Substitutions in an antibody Fv against a CheY-like response regulator

The target was the CheY-like receiver, AAA-type ATPase, and DNA-binding domain containing response regulator from Thermodesulfobacteriota.

Target sequence, possibly a single domain: MSARTILIIEDEMHMRRFLGTLFEMAGFEPLLARNGEEGIKAARTRKPGIILLDMMMPRQGGLVTYRQLKTEPDLAAIPVVVLSGVPRDTALHALPMLSAIHGFPLSEPEAYLEKPPKPDELVPLIERIMLERDAARAGNNTLPAP

Starting Fv, with heavy (HC) and light (LC) chains each numbered sequentially: VH: DVQLQESGPSLVKPSQTLSLTCSVTGDSITRHFYSWIRKFPGNRLEYMGYVSSSGSTYYNPSLKSRISITRDTSKNQYYLDLNSVTTEDTATYYCANGSGGYWGQGTLVTVSA VL: DIVLTQSPATLSVTPGNSVSLSCRASQSVSDNLHWYQQKSHESPRLLIKFADLRESGIPSRFSGSGSGTDFTLSINSVETEDFGMYFCQQKISDPTTFGGGTKLEIK

Co-folded model of the target and the binder:
Amino acid sequence: MSARTILIIEDEMHMRRFLGTLFEMAGFEPLLARNGEEGIKAARTRKPGIILLDMMMPRQGGLVTYRQLKTEPDLAAIPVVVLSGVPRDTALHALPMLSAIHGFPLSEPEAYLEKPPKPDELVPLIERIMLERDAARAGNNTLPAP
Amino acid sequence: DVQLQESGPSLVKPSQTLSLTCSVTGDSITRHFYSWIRKFPGNRLEYMGYVSSSGSTYYNPSLKSRISITRDTSKNQYYLDLNSVTTEDTATYYCANGSGGYWGQGTLVTVSA
Amino acid sequence: DIVLTQSPATLSVTPGNSVSLSCRASQSVSDNLHWYQQKSHESPRLLIKFADLRESGIPSRFSGSGSGTDFTLSINSVETEDFGMYFCQQKISDPTTFGGGTKLEIK
């Protein structure tokens, strides 16, 4: 991983730009995309270390984008954190129907957060995911002592 | 307050290596991206590359075989080496943080022909 | 590489009037377009990030707009301290690139 780049795919301008500033202040290089098409293009070009995806983009764009991110071989390993405009319980009920109907062979999102995200919850979560990915790549994981 | 300051020679001969240091105060270079940018005569800006918070580097492909960016986190400094310079490398060299909110004062490096 | 084309190359203005500077990208950069000012003998100064977010300490007479390929920096009621070079920068694609600049000068 050559950079601490975060790709933010969010159609709502104020949230998108708020998240950009938030992660810039936290030491990331944020990339902003207004929709799935722009997001996928940015992911292909920049290979970000992590993606923050709004699942509730119009015309089911969030789900379509998630599927594409996880089916494209060069992108599938990039961790994805999903934001949702509905309560987690509601989203968890709806997601199994969509995923199970199609038998998705896809990894689950790294995390699922309700919008609006709390900055003091979101930034540490993103940093933890990145540290765990870096540790796994460096082989720093050790077996627990019996 | 973050402050950046470039240092190094102002005159370099063709075929030599241009070496510059950026000294950073007010922030740890392990917390953000840090970049090198140059401005040619005629006001053209060229992004040269960066070192990330994790120490990973990116180099502009136009410079890839000639450029190296390194850092010393104990000194809170990062460095530019540009090999095999020509008179076309004459420019003002800037260090900057990744957001572009803080820049050094710039140092003019002349490659004499 | 994404080419950023700034126009006009030179813009002459009487202080007190308003101006708009254009930056056009060769392909979509979404919101990842940033504006810098550089006065004579100074380093570049970040004015606007992510198309329309004013950097801390930048006067409110500076504003940015646009998304995708067409971007504008507006200066309402230009002051004498505003004369100098203005550059746009995209950060969505490697290599990161700058526009050729617009020189804002006194008429």
């Amino acid at each position: 991983m050559s950079a601490r780049t975060i790709l933010i795919i969010e159609d709502e301008m104020h949230m998108r730009r708020f998240l950009g500033t938030l992660f810039e202040m936290a030491g990331f290089e944020p990339l902003l995309a207004r929709n799935g098409e722009e997001g996928i293009k940015a992911a292909r070009t920049r290979k970000p270390g992590i993606i923050l995806l709004d699942m509730m983009m119009p015309r089911q764009g969030g789900l379509v984008t998630y599927r594409q991110l996880k089916t494209e071989p060069d992108l599938a390993a990039i961790p994805v954190v999903v934001l949702s405009g509905v309560p987690r319980d509601t989203a968890l009920h709806a997601l199994p129907m969509l995923s199970a109907i199609h038998g998705f062979p896809l990894s689950e999102p790294e995390a699922y957060l309700e919008k609006p995200p709390k900055p003091d919850e979101l930034v540490p979560l993103i940093e933890r995911i990145m540290l765990e990915r870096d540790a796994a790549r460096a082989g720093n994981n050790t077996l627990p002592a019996p | 307050d973050v402050q950046l300051q470039e240092s190094g020679p102002s005159l370099v001969k063709p075929s030599q290596t241009l070496s510059l240091t950026c000294s950073v105060t007010g922030d740890s270079i392990t917390r953000h991206f840090y970049s090198w940018i140059r401005k040619f005569p005629g006001n053209r800006l060229e992004y040269m590359g960066y070192v990330s918070s994790s120490g990973s580097t990116y180099y502009n492909p136009s410079l890839k075989s000639r450029i190296s960016i390194t850092r010393d986190t104990s000194k809170n400094q990062y460095y530019l080496d540009l090999n095999s310079v020509t008179t076309e490398d004459t420019a003002t060299y800037y260090c900057a943080n990744g957001s572009g909110g803080y820049w050094g004062q710039g140092t003019l490096v002349t490659v004499s022909a | 590489d994404i080419v950023l084309t700034q126009s006009p190359a030179t813009l002459s203005v009487t202080p007190g009037n308003s101006v708009s500077l254009s930056c056009r990208a060769s392909q979509s950069v979404s919101d990842n377009l940033h504006w810098y000012q550089q006065k004579s003998h100074e380093s570049p100064r970040l004015l606007i990030k992510f198309a329309d977010l004013r950097e801390s300490g930048i006067p409110s007479r500076f504003s940015g707009s646009g998304s995708g390929t067409d971007f504008t920096l507006s200066i309402n009621s230009v002051e004498t301290e505003d004369f100098g070079m203005y550059f746009c920068q995209q950060k969505i694609s490697d290599p990161t690139t700058f526009g050729g600049g617009t020189k804002l000068e006194i008429k």

All structures and outcomes here were predicted by computation, not measured in experiments.

1. The first candidate carried LC I92Q, in CDR-L3, and was predicted to bind far worse than the starting design. LC Ile92 had rested against target Ala42, and with glutamine the Fv could not be placed reliably. A polar amide probably suited this small nonpolar contact poorly.

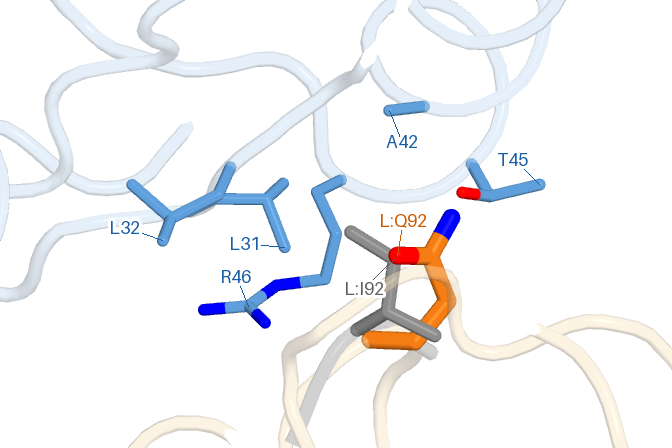
LC I92Q near target Leu31, Ala42 and Arg46, with the old side chain gray, the new one orange and target residues blue. Throughout, dashed lines are the polar contacts of just the one model drawn; the discussion ignores those that don't recur across predictions.

2. Pairing HC S99T in CDR-H3 with LC A51V in CDR-L2 made the modelled interaction much weaker. HC Ser99 had sat against target Glu24, while LC Ala51 had grazed target Arg17. Both substitutions added branched bulk, but no dependable binding geometry emerged to show what either did. The starting design remained the current lead.

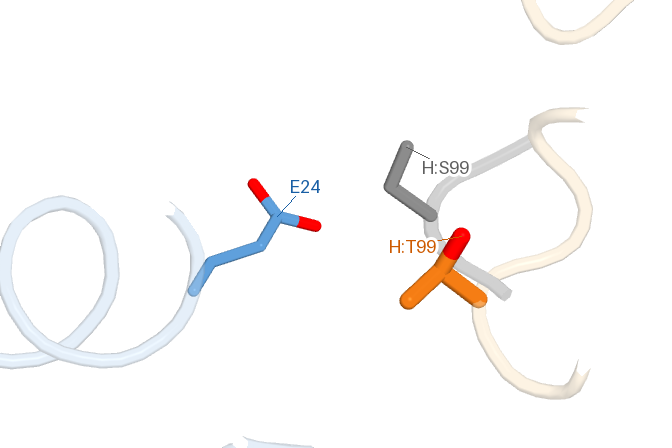
HC S99T beside target Glu24.

3. With LC A51V and LC D52S, both in CDR-L2, the candidate was predicted to bind better and became the current lead. LC Val51 packed against target Arg17, which alanine had only brushed, and LC Ser52 replaced the aspartate's packing and salt bridge with a hydrogen bond to that arginine. LC Ile92 also gained a backbone hydrogen bond to target Arg46. Arginine has a hydrocarbon stem and a polar tip, and the pair may have suited both, though neither substitution could be credited alone. Valine's acceptability here cast suspicion on HC S99T in candidate 2.

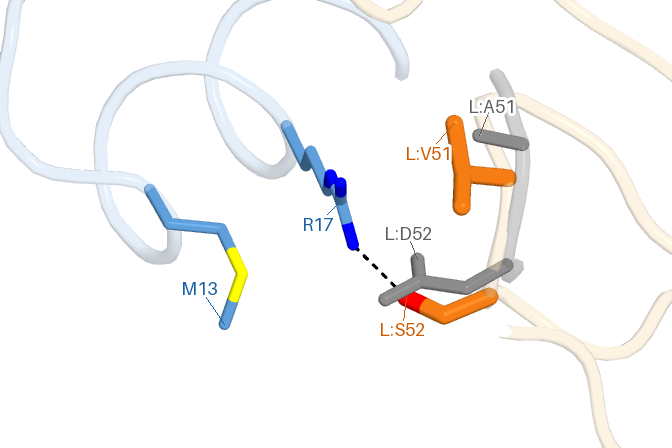
LC A51V and LC D52S with target Met13 and Arg17.

4. LC N32T, in CDR-L1, underperformed the current lead by a wide margin in silico. LC Asn32 had packed against target Leu32 and hydrogen-bonded to its backbone, whereas the variant had no trustworthy placement. The shorter, branched threonine plausibly could not reach that backbone.

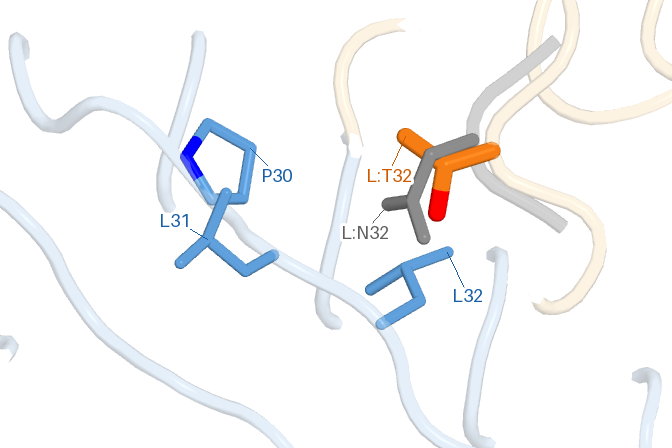
LC N32T, overlaid on the earlier design's pose, with target Pro30, Leu31 and Leu32.

5. Two CDR-H2 substitutions, HC Y50I and HC S53T, came out far behind in the prediction. HC Tyr50 had only skimmed target Ser2 and Glu29, while HC Ser53 had hydrogen-bonded to target Arg4. Disturbing that bond was a possible cause, but the new complex was too uncertain to separate the two changes.

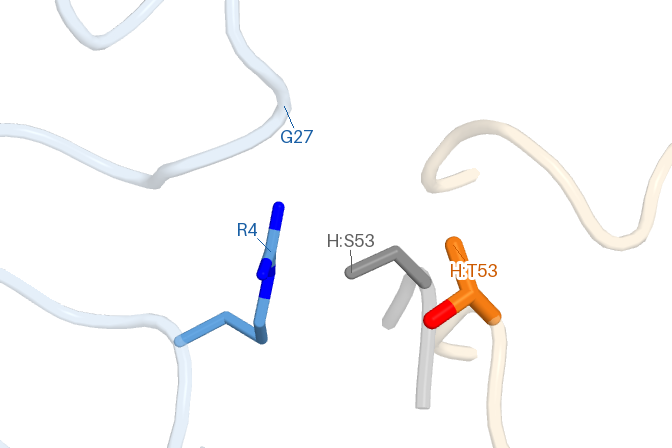
HC S53T, overlaid on the earlier design's pose, with target Arg4 and Gly27.

6. The candidate combining HC F33S in CDR-H1 with HC S54H in CDR-H2 was predicted to bind much more weakly. HC Phe33 had lain against target Arg4 and Glu29, and serine kept no lasting contact. HC residue 54 merely traded a faint touch on target Arg4 for one on Ala3. Farther off, LC Phe50 lost its backbone hydrogen bond to target Arg17. Either loss may have contributed.

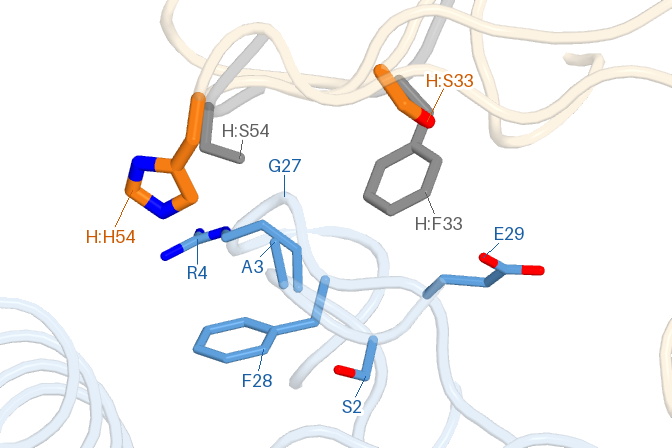
HC F33S and HC S54H near target Ala3, Arg4 and Glu29.

7. The modelled interaction got weaker with LC S52A in CDR-L2 and LC D94G in CDR-L3. Alanine gave up the hydrogen bond to target Arg17, and glycine gave up both packing and a salt bridge with target Arg46. Only glancing contacts remained at these positions. Each arginine had lost a polar partner, which likely explained the decline, although their shares were unknown.

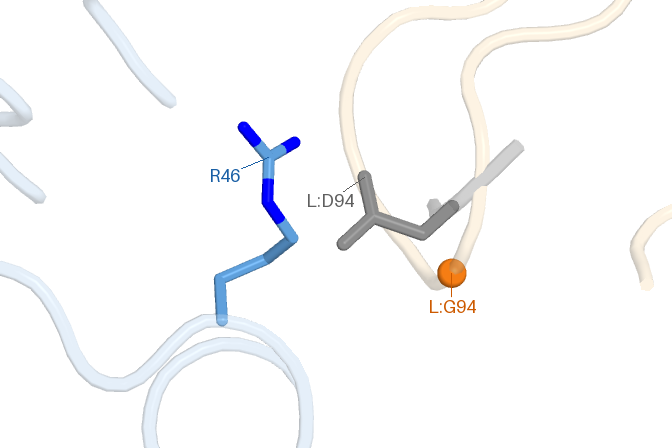
LC D94G beside target Arg46.

8. LC S30D in CDR-L1, together with LC S93V in CDR-L3, was predicted to bind far worse. LC Ser30 had hydrogen-bonded to target Glu38 and the backbone of target Leu32, while LC Ser93 had scarcely reached target Arg46. The variant gave no reliable complex, but repulsion between the new aspartate and target Glu38 was a reasonable suspect. Valine could also have contributed.

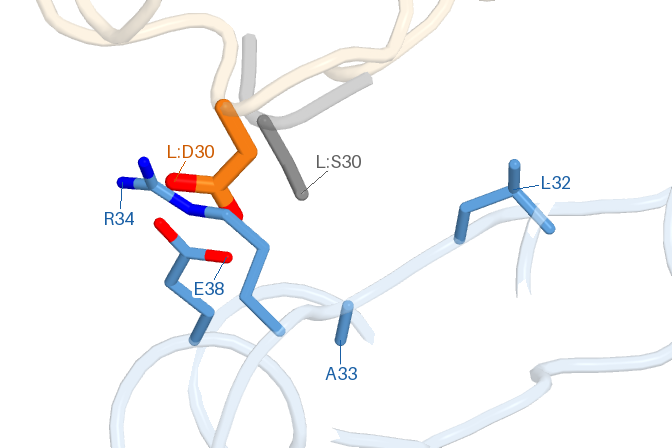
LC S30D, overlaid on the earlier design's pose, with target Leu32, Arg34 and Glu38.

9. HC S52T, in CDR-H2, came out far behind the current lead in the prediction. The serine had held no consistent contact, and threonine gained packing against target Ala3. However, the hydrogen bonds from HC Ser53 to target Arg4 and from LC Phe50 to target Arg17 disappeared, as did the packing of LC Ile92 against target Leu31. The added methyl group may have nudged the whole Fv out of position.

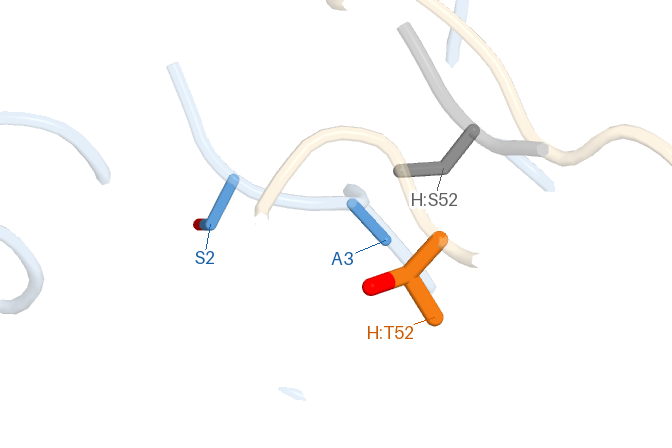
HC S52T with target Ser2 and Ala3.

10. The CDR-H1 substitution HC F33M greatly underperformed in silico. Methionine preserved the packing against target Glu29 but not against Arg4. In this background, a flexible, unbranched chain seemed a poor replacement for the ring.

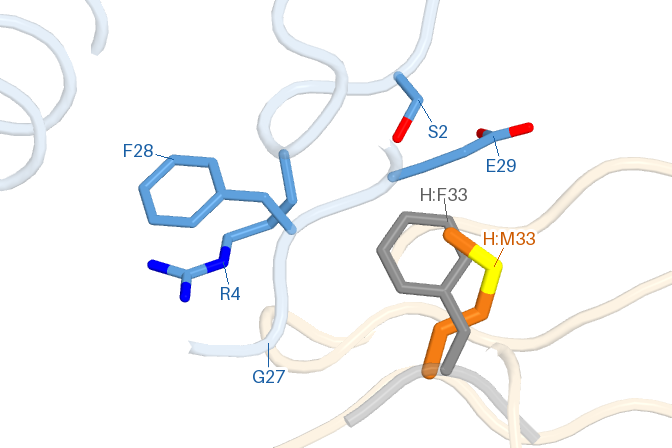
HC F33M near target Arg4, Gly27 and Glu29.

11. LC S93E, in CDR-L3, was predicted to bind more tightly and was carried forward. Serine had grazed only target Arg46, whereas glutamate lightly touched target Lys41, Thr45 and Arg46. No salt bridge appeared, so the gain may have come from longer-range attraction to this positively charged stretch of helix.

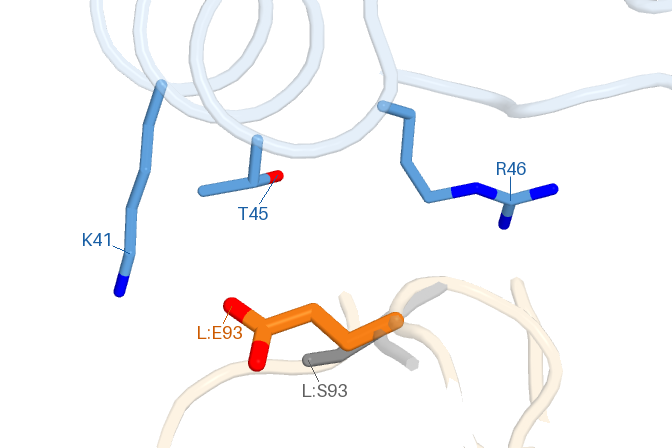
LC S93E with target Lys41, Thr45 and Arg46.

12. LC T96K, in the same loop, outperformed the current lead in silico and was kept. Threonine had made no stable contact, but lysine reached target Glu29 and formed a salt bridge. Elsewhere, LC Phe50 gained packing against target Arg17, while LC Asp94 lost its packing against target Arg46. The gains apparently outweighed both that loss and the lysine's closeness to the positive charge of target Arg46.

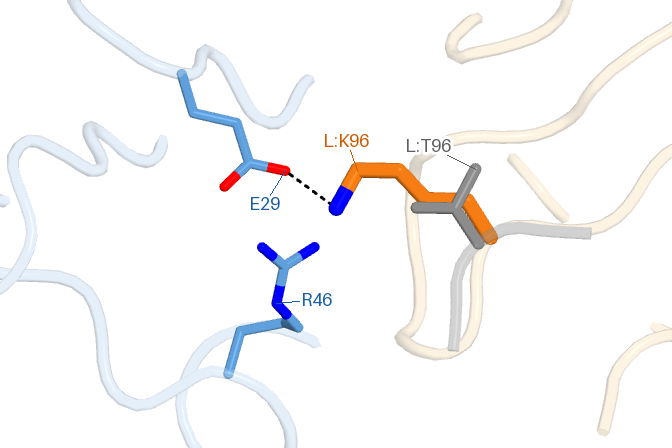
LC T96K with target Glu29 and Arg46.

13. HC S56N, in CDR-H2, left the modelled interaction about the same, and the current lead stood. Serine had brushed target Met1 and Ala3, and asparagine added an equally faint touch on Ser2. Such light contact with the target's N-terminus seemed to matter little.

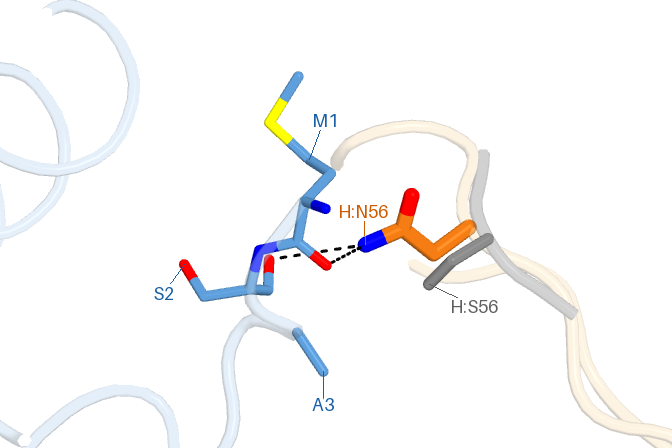
HC S56N with target Met1, Ser2 and Ala3.

14. Nearby, HC S54A came out about level in the prediction and was not adopted. Serine's marginal contacts with target Met1, Ser2 and Ala3 fell away, suggesting that its hydroxyl contributed little.

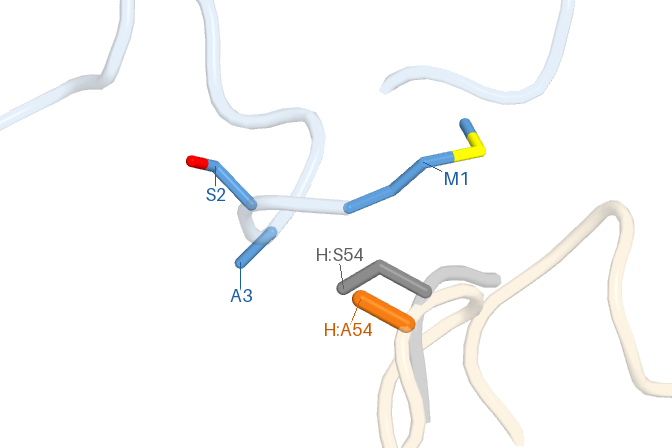
HC S54A with target Met1, Ser2 and Ala3.

15. At the same position, HC S54D was predicted to bind about as well as the current lead, which was retained. Aspartate only skimmed target Ala3 and made no salt bridge with target Arg4. This tolerance pointed toward HC F33S as the trouble in candidate 6, although the bulkier histidine was never tried alone.

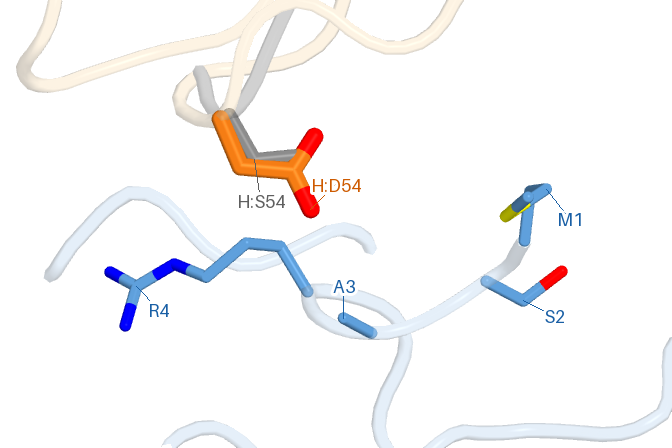
HC S54D near target Ala3 and Arg4.

16. HC F33L, in CDR-H1, roughly matched the current lead in silico without replacing it. Leucine lost the packing against target Arg4 and only grazed Glu29, so the contacts did not explain why it was tolerated when methionine was not. Its shape may have fitted better, or LC Lys96, by then paired with target Glu29, may have made the ring less important.

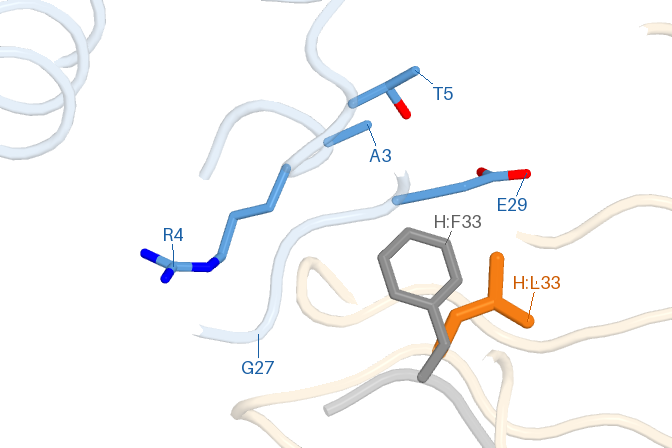
HC F33L near target Arg4, Gly27 and Glu29.

17. With HC Y50D, in CDR-H2, predicted binding was essentially unchanged, and the substitution was not kept. Tyrosine had just reached target Glu29, and aspartate made no persistent contact. The ring appeared dispensable, which implicated HC S53T in candidate 5, though both the background and the replacement differed.

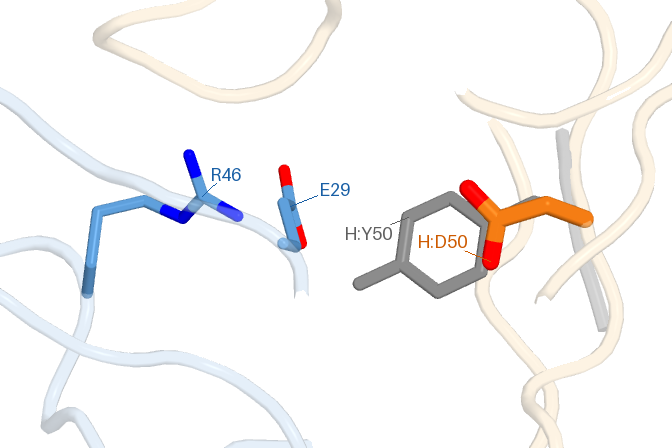
HC Y50D with target Glu29 and Arg46.

The best design overall was candidate 12, carrying LC A51V, D52S, S93E and T96K with an unchanged HC. It was predicted to bind far better than the start, with a confidently modelled interface.

Final sequence: VH: DVQLQESGPSLVKPSQTLSLTCSVTGDSITRHFYSWIRKFPGNRLEYMGYVSSSGSTYYNPSLKSRISITRDTSKNQYYLDLNSVTTEDTATYYCANGSGGYWGQGTLVTVSA VL: DIVLTQSPATLSVTPGNSVSLSCRASQSVSDNLHWYQQKSHESPRLLIKFVSLRESGIPSRFSGSGSGTDFTLSINSVETEDFGMYFCQQKIEDPKTFGGGTKLEIK

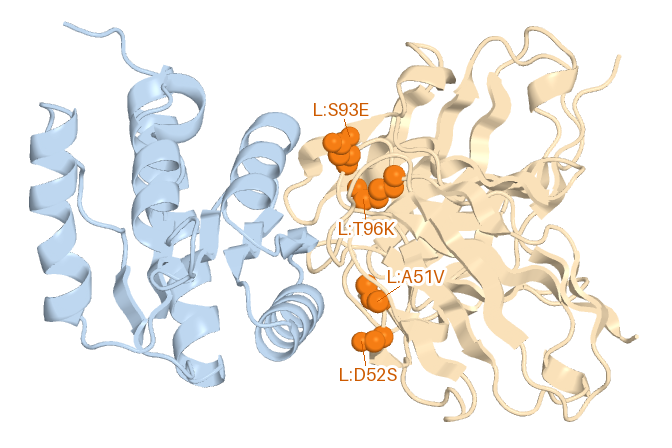
The whole final complex, with the target pale blue, the binder pale orange and side chains that differ from the start as orange spheres.

For this target, the predictions favored an interface carried mainly by the LC. In CDR-L1, they favored neutral hydrogen-bonding side chains, LC Ser30 and Asn32, facing the backbone of target Leu32, with the serine also reaching target Glu38. Around target Arg17, they favored nonpolar LC Val51 together with small, polar Ser52, beside the packing of LC Phe50 and the salt bridge of LC Asp31. In CDR-L3, they favored hydrophobic LC Ile92 and complementary charges: acidic LC Glu93 and Asp94 toward the target's Lys41 and Arg46 patch, and basic LC Lys96 toward target Glu29.

On the HC, the predictions favored keeping small serines at 52 and probably at 53 and 99, plus phenylalanine at 33, where leucine was tolerated in the final background. HC positions 50, 54 and 56 accepted the single substitutions tried without benefit. The changes to avoid, as far as the predictions suggested, were threonine at those three HC serines or LC Asn32, a polar replacement for LC Ile92, an acid beside target Glu38, and stripping polar partners from target Arg17 and Arg46.